# Mutations in a nanobody designed against a stress-response A/B barrel protein

The target was a stress-response A/B barrel domain-containing protein from Actinomycetes.

Target sequence: MITHTMLVSFADPIPDEELERFVSDIENAMADTGVVRRFHAQRHIAVDGEQAIPAFIATAVLQFEVSSEADLATLFAAPGASPVIHTWQARRPYRVAWVNHETSA

Starting nanobody, numbered sequentially along the chain: QVQLQESGGGLVQPGGSLRLSCAASGFTVSDYEMSWVRQAPGEGREWVSSINPIDGRTYYADSVKGRFTIARDNVKNTLYLLMDSLKSDDTAVYYCARSNFYDGEILSWGQGTQVTVSS

A model of the two together, with the target as the first chain:
């Protein structure tokens, strides 16, 4: 079992309802591949003074569990993801950091 | 110095056609995911179309699919948007954008060209 972990950081503050729409749109686009076994998403919990930290501070984390490296390749080739990604990037610019790792037991 | 310069906008009647151009300098258009994004007055930005640098696959927003065509000319280092069957809802400033193909992050923008579809 492999997890694709995706950290997203919106350039400007995003309303909670818009963040929920973003998460749902990405989930649906990835689910359409048929290879996603589990999906998790969580919001960032802020700490006082974090704005002074010179680091990538994400708005949310999204995680997609897949069964194999072949399924991981299918997830990355998701044709429905590109329109969703471009739509959101035009409307609300964001940056991404990601890693593929073994799923914790 | 990365530059993107849009041209070809103008006033057109409903049902008409236009071709937008985006002349690029400071980078090679085929190395990036190139996009058209539009913005009507008082509205948010709306993604229109993209072309993938690796396989040349094209993508379109549902609102323009079947009417617009994105293309690139690697010799001229230029991106195009061929717009057919124009509607009043297509009235906007059209921007050329250079994106990271992996996550879609917009790295640079053009100055835009006005398209007006008058009824």
């Amino acid at each position: 079992m492999i997890t694709h972990t995706m950290l997203v950081s919106f350039a400007d503050p995003i309303p909670d309802e818009e963040l929920e729409r973003f998460v749902s749109d990405i989930e649906n686009a990835m689910a359409d591949t048929g290879v996603v076994r589990r999906f998790h998403a969580q919001r960032h919990i802020a700490v006082d003074g974090e704005q002074a930290i010179p680091a990538f501070i994400a708005t949310a984390v999204l995680q997609f569990e897949v069964s194999s490296e072949a399924d991981l390749a299918t997830l990355f080739a998701a044709p429905g993801a590109s329109p969703v990604i471009h739509t959101w990037q035009a409307r609300r610019p964001y940056r991404v950091a990601w890693v593929n790792h073994e799923t914790s037991a | 110095q990365v530059q993107l310069q849009e041209s070809g906008g103008g006033l057109v009647q409903p049902g008409g056609s236009l071709r937008l151009s985006c002349a690029a300098s400071g980078f090679t258009v085929s190395d990036y995911e190139m996009s058209w994004v539009r913005q009507a007055p008082g509205e948010g930005r709306e993604w229109v179309s993209s072309i993938n640098p690796i396989d040349g696959r094209t993508y379109y927003a549902d609102s323009v699919k079947g009417r617009f065509t994105i293309a690139r000319d690697n010799v001229k280092n230029t991106l195009y948007l061929l717009m057919d069957s124009l509607k009043s809802d297509d009235t906007a400033v059209y921007y050329c954008a250079r994106s990271n193909f992996y996550d879609g992050e917009i790295l640079s923008w053009g100055q835009g060209t006005q398209v007006t579809v008058s009824s």

All structures were predicted by a model and all outcomes reflect its scoring of the interface, with no confirmation by experiment.

## 1. Asp55 to Asn and Glu105 to Arg

Mutating the binder's Asp55 to Asn in CDR2 and Glu105 to Arg in CDR3 gave a mutant that ranked lower than the starting design. Glu105 had rested against target Arg95, whereas Arg105 lay against target Gln89, and Asn55 only grazed target Ala77. Elsewhere the binder gained hydrogen bonds to target Ser82 and His4 but lost some packing against His86 and Ala90. Repulsion between the two arginines may have contributed.

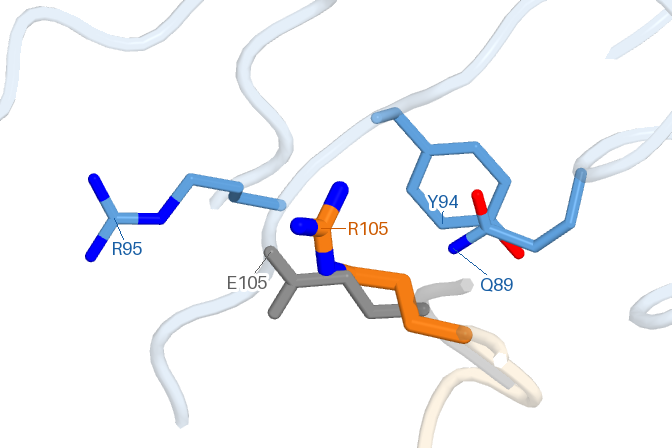
Glu105 to Arg beside target Gln89, Tyr94 and Arg95, with the old side chain in gray, the new one in orange and target residues in blue. Here and below, any dashes link polar atoms that lie close in one sampled model; only those that persist from model to model count as bonds in the text.

## 2. Glu33 to His and Gly104 to Ser

The combination of Glu33 to His in CDR1 and Gly104 to Ser in CDR3 was far inferior to the starting design by the score. Glu33 had hydrogen-bonded to target His86, and Gly104 had lightly touched target Ile85, His86 and Gln89. The mutant could not be placed reliably on the target, so neither loss of that bond nor crowding at the glycine could be confirmed as the cause.

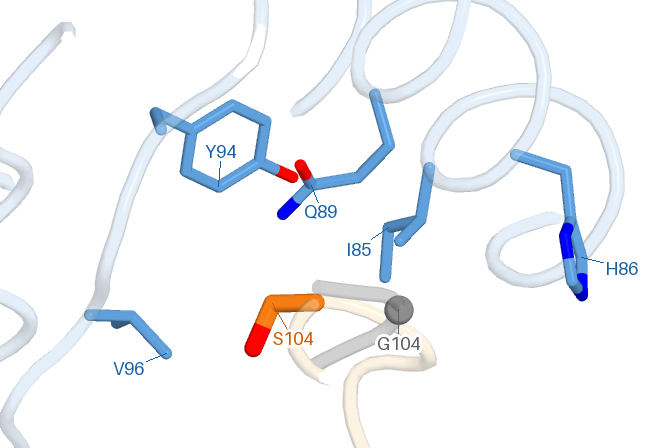
Gly104 to Ser, with target Ile85, His86, Gln89, Tyr94 and Val96.

## 3. Ile54 to Lys and Asp103 to Asn

With Ile54 to Lys in CDR2 and Asp103 to Asn in CDR3, the mutant ranked about level with the starting design, which was retained. Position 54 had no consistent target contact in either form. Asn103 preserved the backbone hydrogen bond to target Gln89 and the packing against target Val96, suggesting that the negative charge at 103 was dispensable.

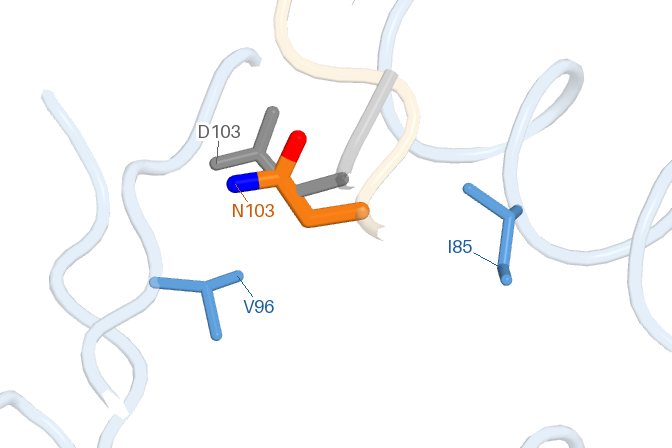
Asp103 to Asn, with target Ile85 and Val96.

## 4. Ser50 to Asp

Ser50 to Asp in CDR2 ranked lower than the starting design. Serine had packed against target His86, and aspartate kept that contact while adding a hydrogen bond to it. Binder Tyr102 also gained contact with target Phe76. These additions did not explain the decline, although accommodating a larger, charged group may have cost more than the bond returned.

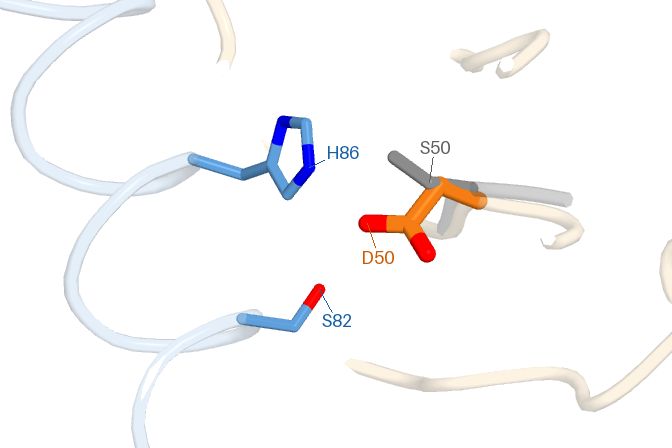
Ser50 to Asp, with target Ser82 and His86.

## 5. Glu33 to Tyr

Glu33 to Tyr was comparable to the starting design by the score and was not adopted. Tyrosine still lay against target His86 but hydrogen-bonded to target Ser82 instead, while framework Trp47 gained contact with target Thr87. The new interactions may have offset the lost bond, and an acid did not appear essential at position 33.

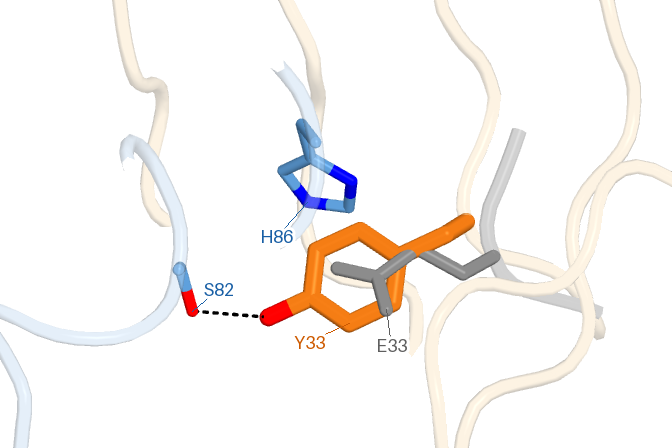
Glu33 to Tyr, with target Ser82 and His86.

## 6. Glu105 to Arg

Made alone, Glu105 to Arg ranked far lower than the starting design. No dependable binding geometry was predicted for the mutant. Because glutamate had lain against target Arg95, the likely cause was the replacement of an attractive charge pair with a repulsive one. Why the same mutation did less harm alongside Asn55 in mutant 1 remained unclear.

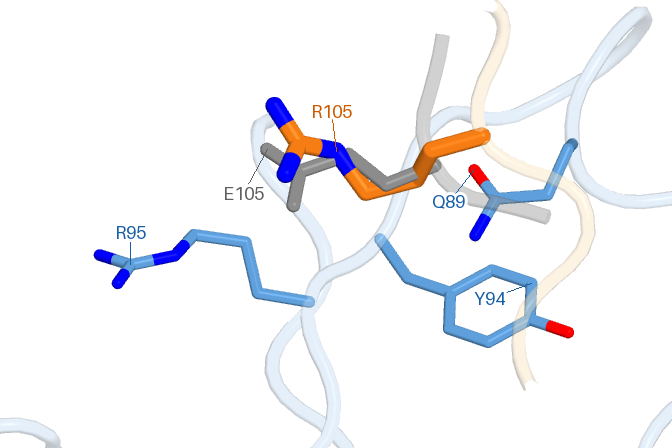
Glu105 to Arg, with target Gln89, Tyr94 and Arg95.

## 7. Asp103 to Thr

Asp103 to Thr was superior to the starting design by the score and became the best design so far. Both residues made a backbone hydrogen bond to target Gln89 and packed against target Val96, so no new contact accounted for the gain. Threonine's branched side chain carries a methyl group that may suit the nonpolar valine better. That reading also fitted mutant 3, where the neutral but polar asparagine brought no evident benefit.

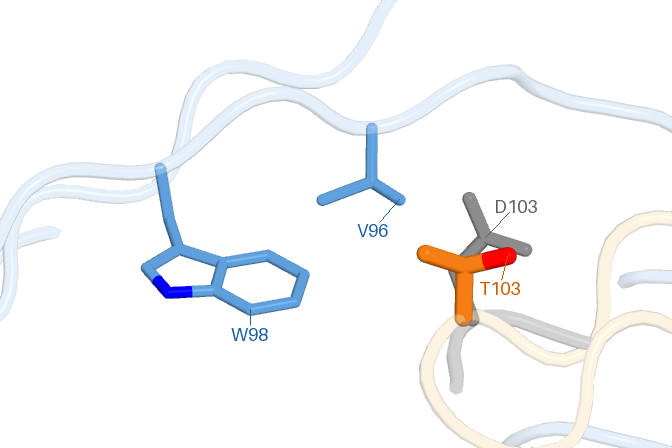
Asp103 to Thr, with target Val96 and Trp98.

## 8. Thr28 to Ser and Thr103 to Asp

Pairing Thr28 to Ser in CDR1 with Thr103 to Asp ranked lower than the best design so far. Position 28 made no persistent target contact before or after, and Asp103 retained the contacts with target Gln89 and Val96. The reversion at 103 was the more probable cause, since it undid the mutation isolated in mutant 7.

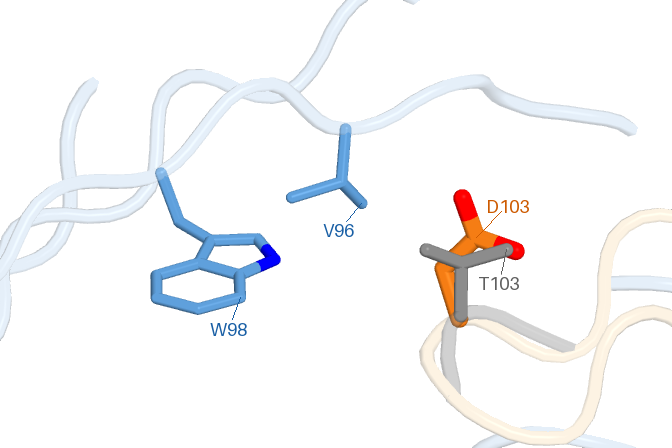
Thr103 to Asp, with target Val96 and Trp98.

## 9. Gly104 to Thr

By the score, Gly104 to Thr was inferior to the best design so far. Glycine had only brushed target Ile85 and Gln89, whereas threonine packed against the former and hydrogen-bonded to the latter. The closer contact did not account for the result. The loop may need glycine's small size or backbone freedom, which would also be consistent with the serine in mutant 2.

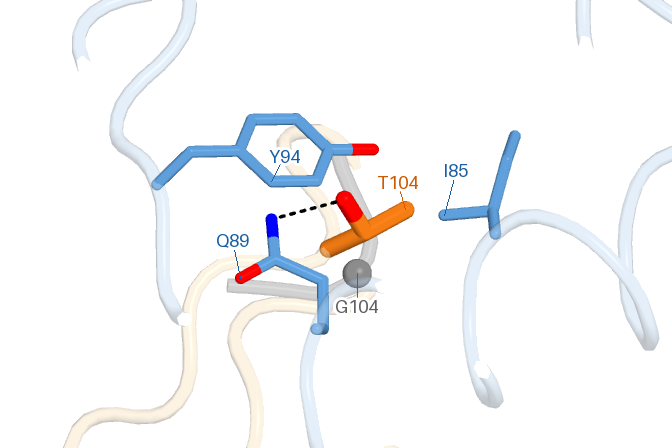
Gly104 to Thr, with target Ile85, Gln89 and Tyr94.

## 10. Asp55 to Asn and Phe101 to Tyr

Asp55 to Asn together with Phe101 to Tyr in CDR3 left the ranking essentially unchanged, and mutant 7 remained the best design so far. Neither position engaged the target consistently, before or after mutation. Both substitutions largely preserved side-chain shape, which probably made them easy to tolerate.

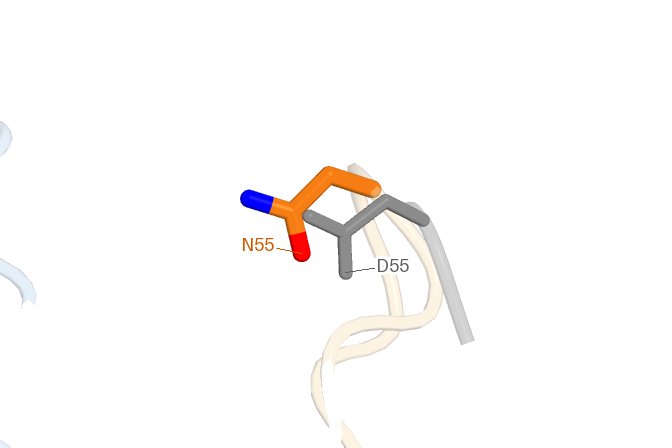
Asp55 to Asn, with no target residue near enough to be drawn.

## 11. Glu33 to Asp and Ser99 to Asn

A mutant carrying Glu33 to Asp and, in CDR3, Ser99 to Asn ranked higher than the best design so far, and both mutations were carried forward. The shorter Asp33 kept the hydrogen bond to target His86 but no longer packed against it. Asn99 made marginal contact with the same histidine, where serine had made no lasting contact. The two polar side chains may have fitted around the ring better together, but their contributions were not separated.

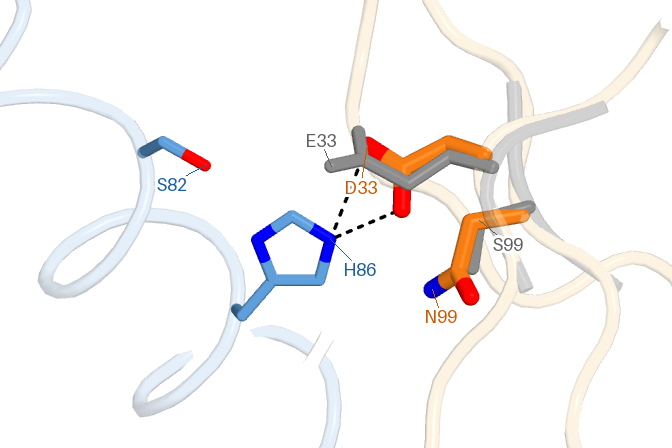
Glu33 to Asp and Ser99 to Asn, with target Ser82 and His86.

## 12. Pro53 to Val and Asn100 to Arg

Adding Pro53 to Val in CDR2 and Asn100 to Arg in CDR3 proved superior by the score, and this mutant replaced mutant 11 as the best design so far. Neither position held a steady target contact in either design. However, the hydrogen bond to target His86 passed from binder Asp33 to Ser50, packing against that histidine passed the other way, and binder Trp47 reached target Thr87. An indirect adjustment of the loops was plausible, though it could not be assigned to either mutation.

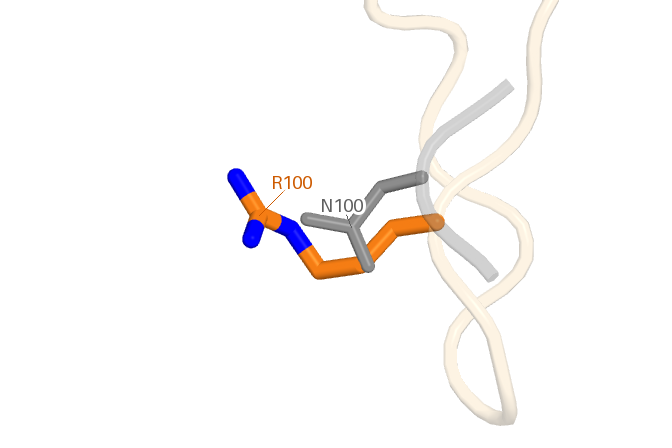
Asn100 to Arg, with no target residue close enough to be shown.

## 13. Asp33 to Glu and Thr103 to Asp

Reverting Asp33 to Glu and Thr103 to Asp ranked lower than the best design so far. Position 33 still touched target His86, and position 103 still engaged target Gln89 and Val96. Nearby, binder Ser50 lost its hydrogen bond to His86, binder Trp47 lost target Thr87, and binder Tyr102 exchanged contact with target Met30 for Val96. The decline agreed with the earlier preference for Thr103, leaving the role of Glu33 unresolved.

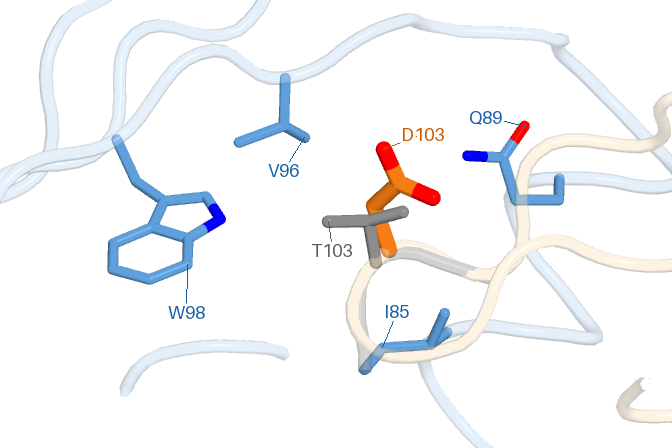
Thr103 to Asp, with target Ile85, Gln89, Val96 and Trp98.

## 14. Ser50 to Pro and Tyr102 to Trp

Ser50 to Pro combined with Tyr102 to Trp in CDR3 ranked far below the best design so far. Ser50 had hydrogen-bonded to target His86. Tyr102, which contacted target Trp98 in the starting design, had by now settled against target His4, Met30 and Phe76, with a hydrogen bond to His4. The mutant's placement was too uncertain to interpret. Proline may have distorted the binder's backbone, or tryptophan may have been too bulky for the tyrosine's site.

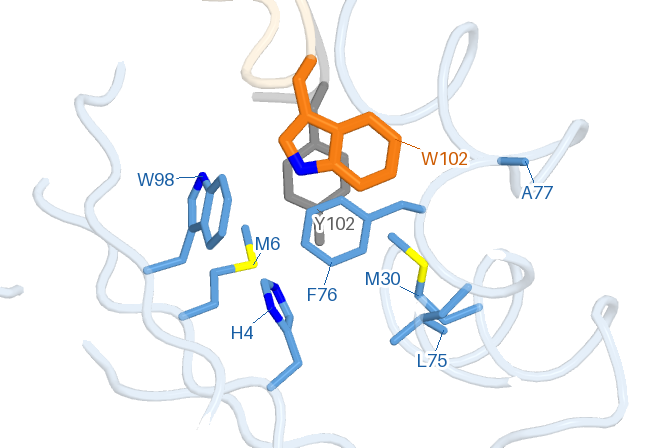
Tyr102 to Trp among target residues including His4, Met30, Phe76 and Trp98.

## 15. Asn99 to Pro and Glu105 to Asn

With Asn99 to Pro and Glu105 to Asn, the mutant was far inferior by the score to the best design so far. Asn99 had rested on target His86, while Glu105 had lain along target Arg95 and hydrogen-bonded to the backbone of target Val96. No reliable complex emerged for the mutant. Loss of the acid would fit the results for Arg105, but proline could also have bent CDR3 out of shape.

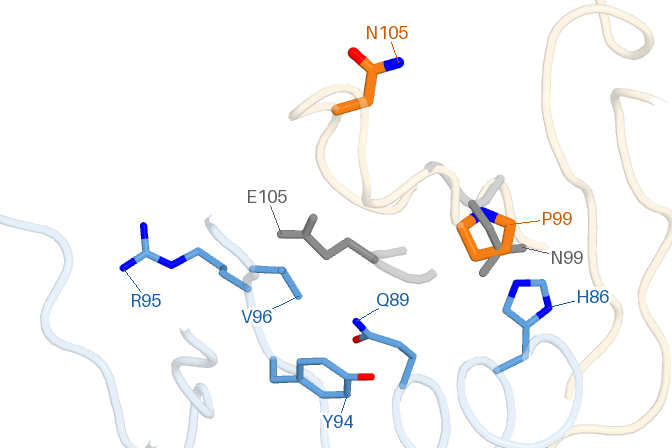
Glu105 to Asn and Asn99 to Pro, laid onto the earlier design's pose, with target His86, Gln89, Tyr94, Arg95 and Val96.

## 16. Tyr59 to Arg and Tyr102 to Phe

Tyr59 to Arg in CDR2 with Tyr102 to Phe ranked lower than the best design so far. Tyr59 had covered target Pro79, Ser82 and Pro83, whereas arginine packed only against Pro83 and hydrogen-bonded to the Pro79 backbone. Phe102, lacking the hydroxyl, kept target Phe76 but lost His4 and Met30. The hydrogen bonds from binder Ser50 and Glu105 also disappeared. Either tyrosine, or both, may have helped to seat the wider interface.

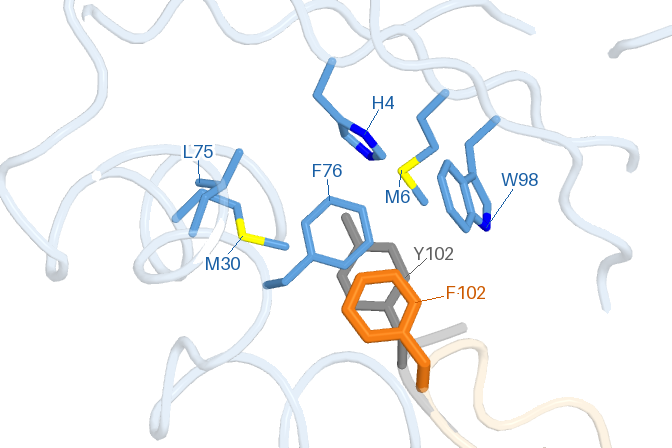
Tyr102 to Phe among target residues including His4, Met30 and Phe76.

## 17. Ser50 to Phe

Ser50 to Phe was inferior by the score to the best design so far. The ring packed against target Ser82 and His86 but could not replace serine's hydrogen bond. Binder Asp33, Trp47 and Tyr59 lost their contacts with target His86, Thr87 and Ser82, respectively. Together with the aspartate in mutant 4, this suggested that the position had little room for a larger side chain.

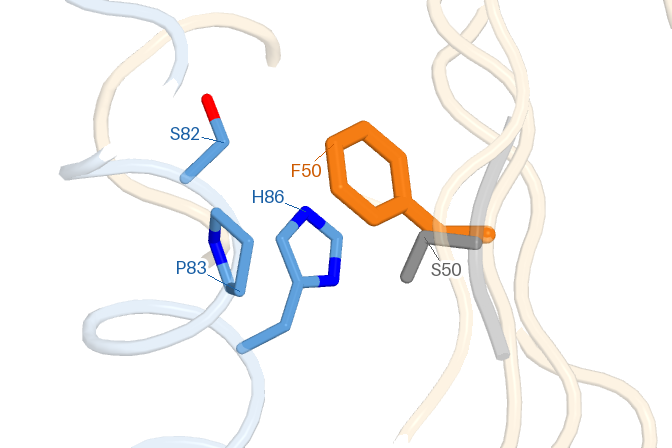
Ser50 to Phe, with target Ser82, Pro83 and His86.

## Final design and target preferences

Mutant 12 was the best overall, ranking far higher than the starting design with a confidently predicted interface. It carried Glu33 to Asp, Pro53 to Val, Ser99 to Asn, Asn100 to Arg and Asp103 to Thr.

Final sequence: QVQLQESGGGLVQPGGSLRLSCAASGFTVSDYDMSWVRQAPGEGREWVSSINVIDGRTYYADSVKGRFTIARDNVKNTLYLLMDSLKSDDTAVYYCARNRFYTGEILSWGQGTQVTVSS

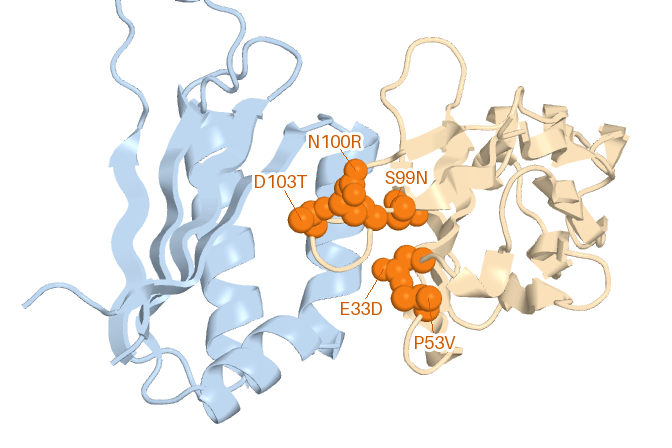
The final complex, with the target in pale blue, the binder in pale orange and side chains that differ from the start as orange spheres.

Along the target's helical surface, the predictions favored compact polar side chains around His86, supplied by binder Ser50, Asp33 and Asn99, although position 33 had also tolerated tyrosine. Aromatic binder residues flanked them, with Tyr59 on target Pro79, Ser82 and Pro83, and Trp47 on target Pro83, His86 and Thr87. Framework Val37 and Arg45 met target Ala90 but, like Trp47, were never varied. Binder Val53 and Arg100 were favored as a pair without steady contacts of their own.

Toward the target's strands, the preferred CDR3 placed a tyrosine at 102 against target His4, Met30 and Phe76, a threonine at 103 against target Val96, a glycine at 104, and a glutamate at 105 beside target Arg95. The predictions disfavored a positive charge at 105 and larger residues at 50 or 104, even when these added hydrogen bonds or packing. Prolines at 50 or 99 and replacements of Tyr59 or Tyr102 also ranked lower, though each was tested only alongside another mutation.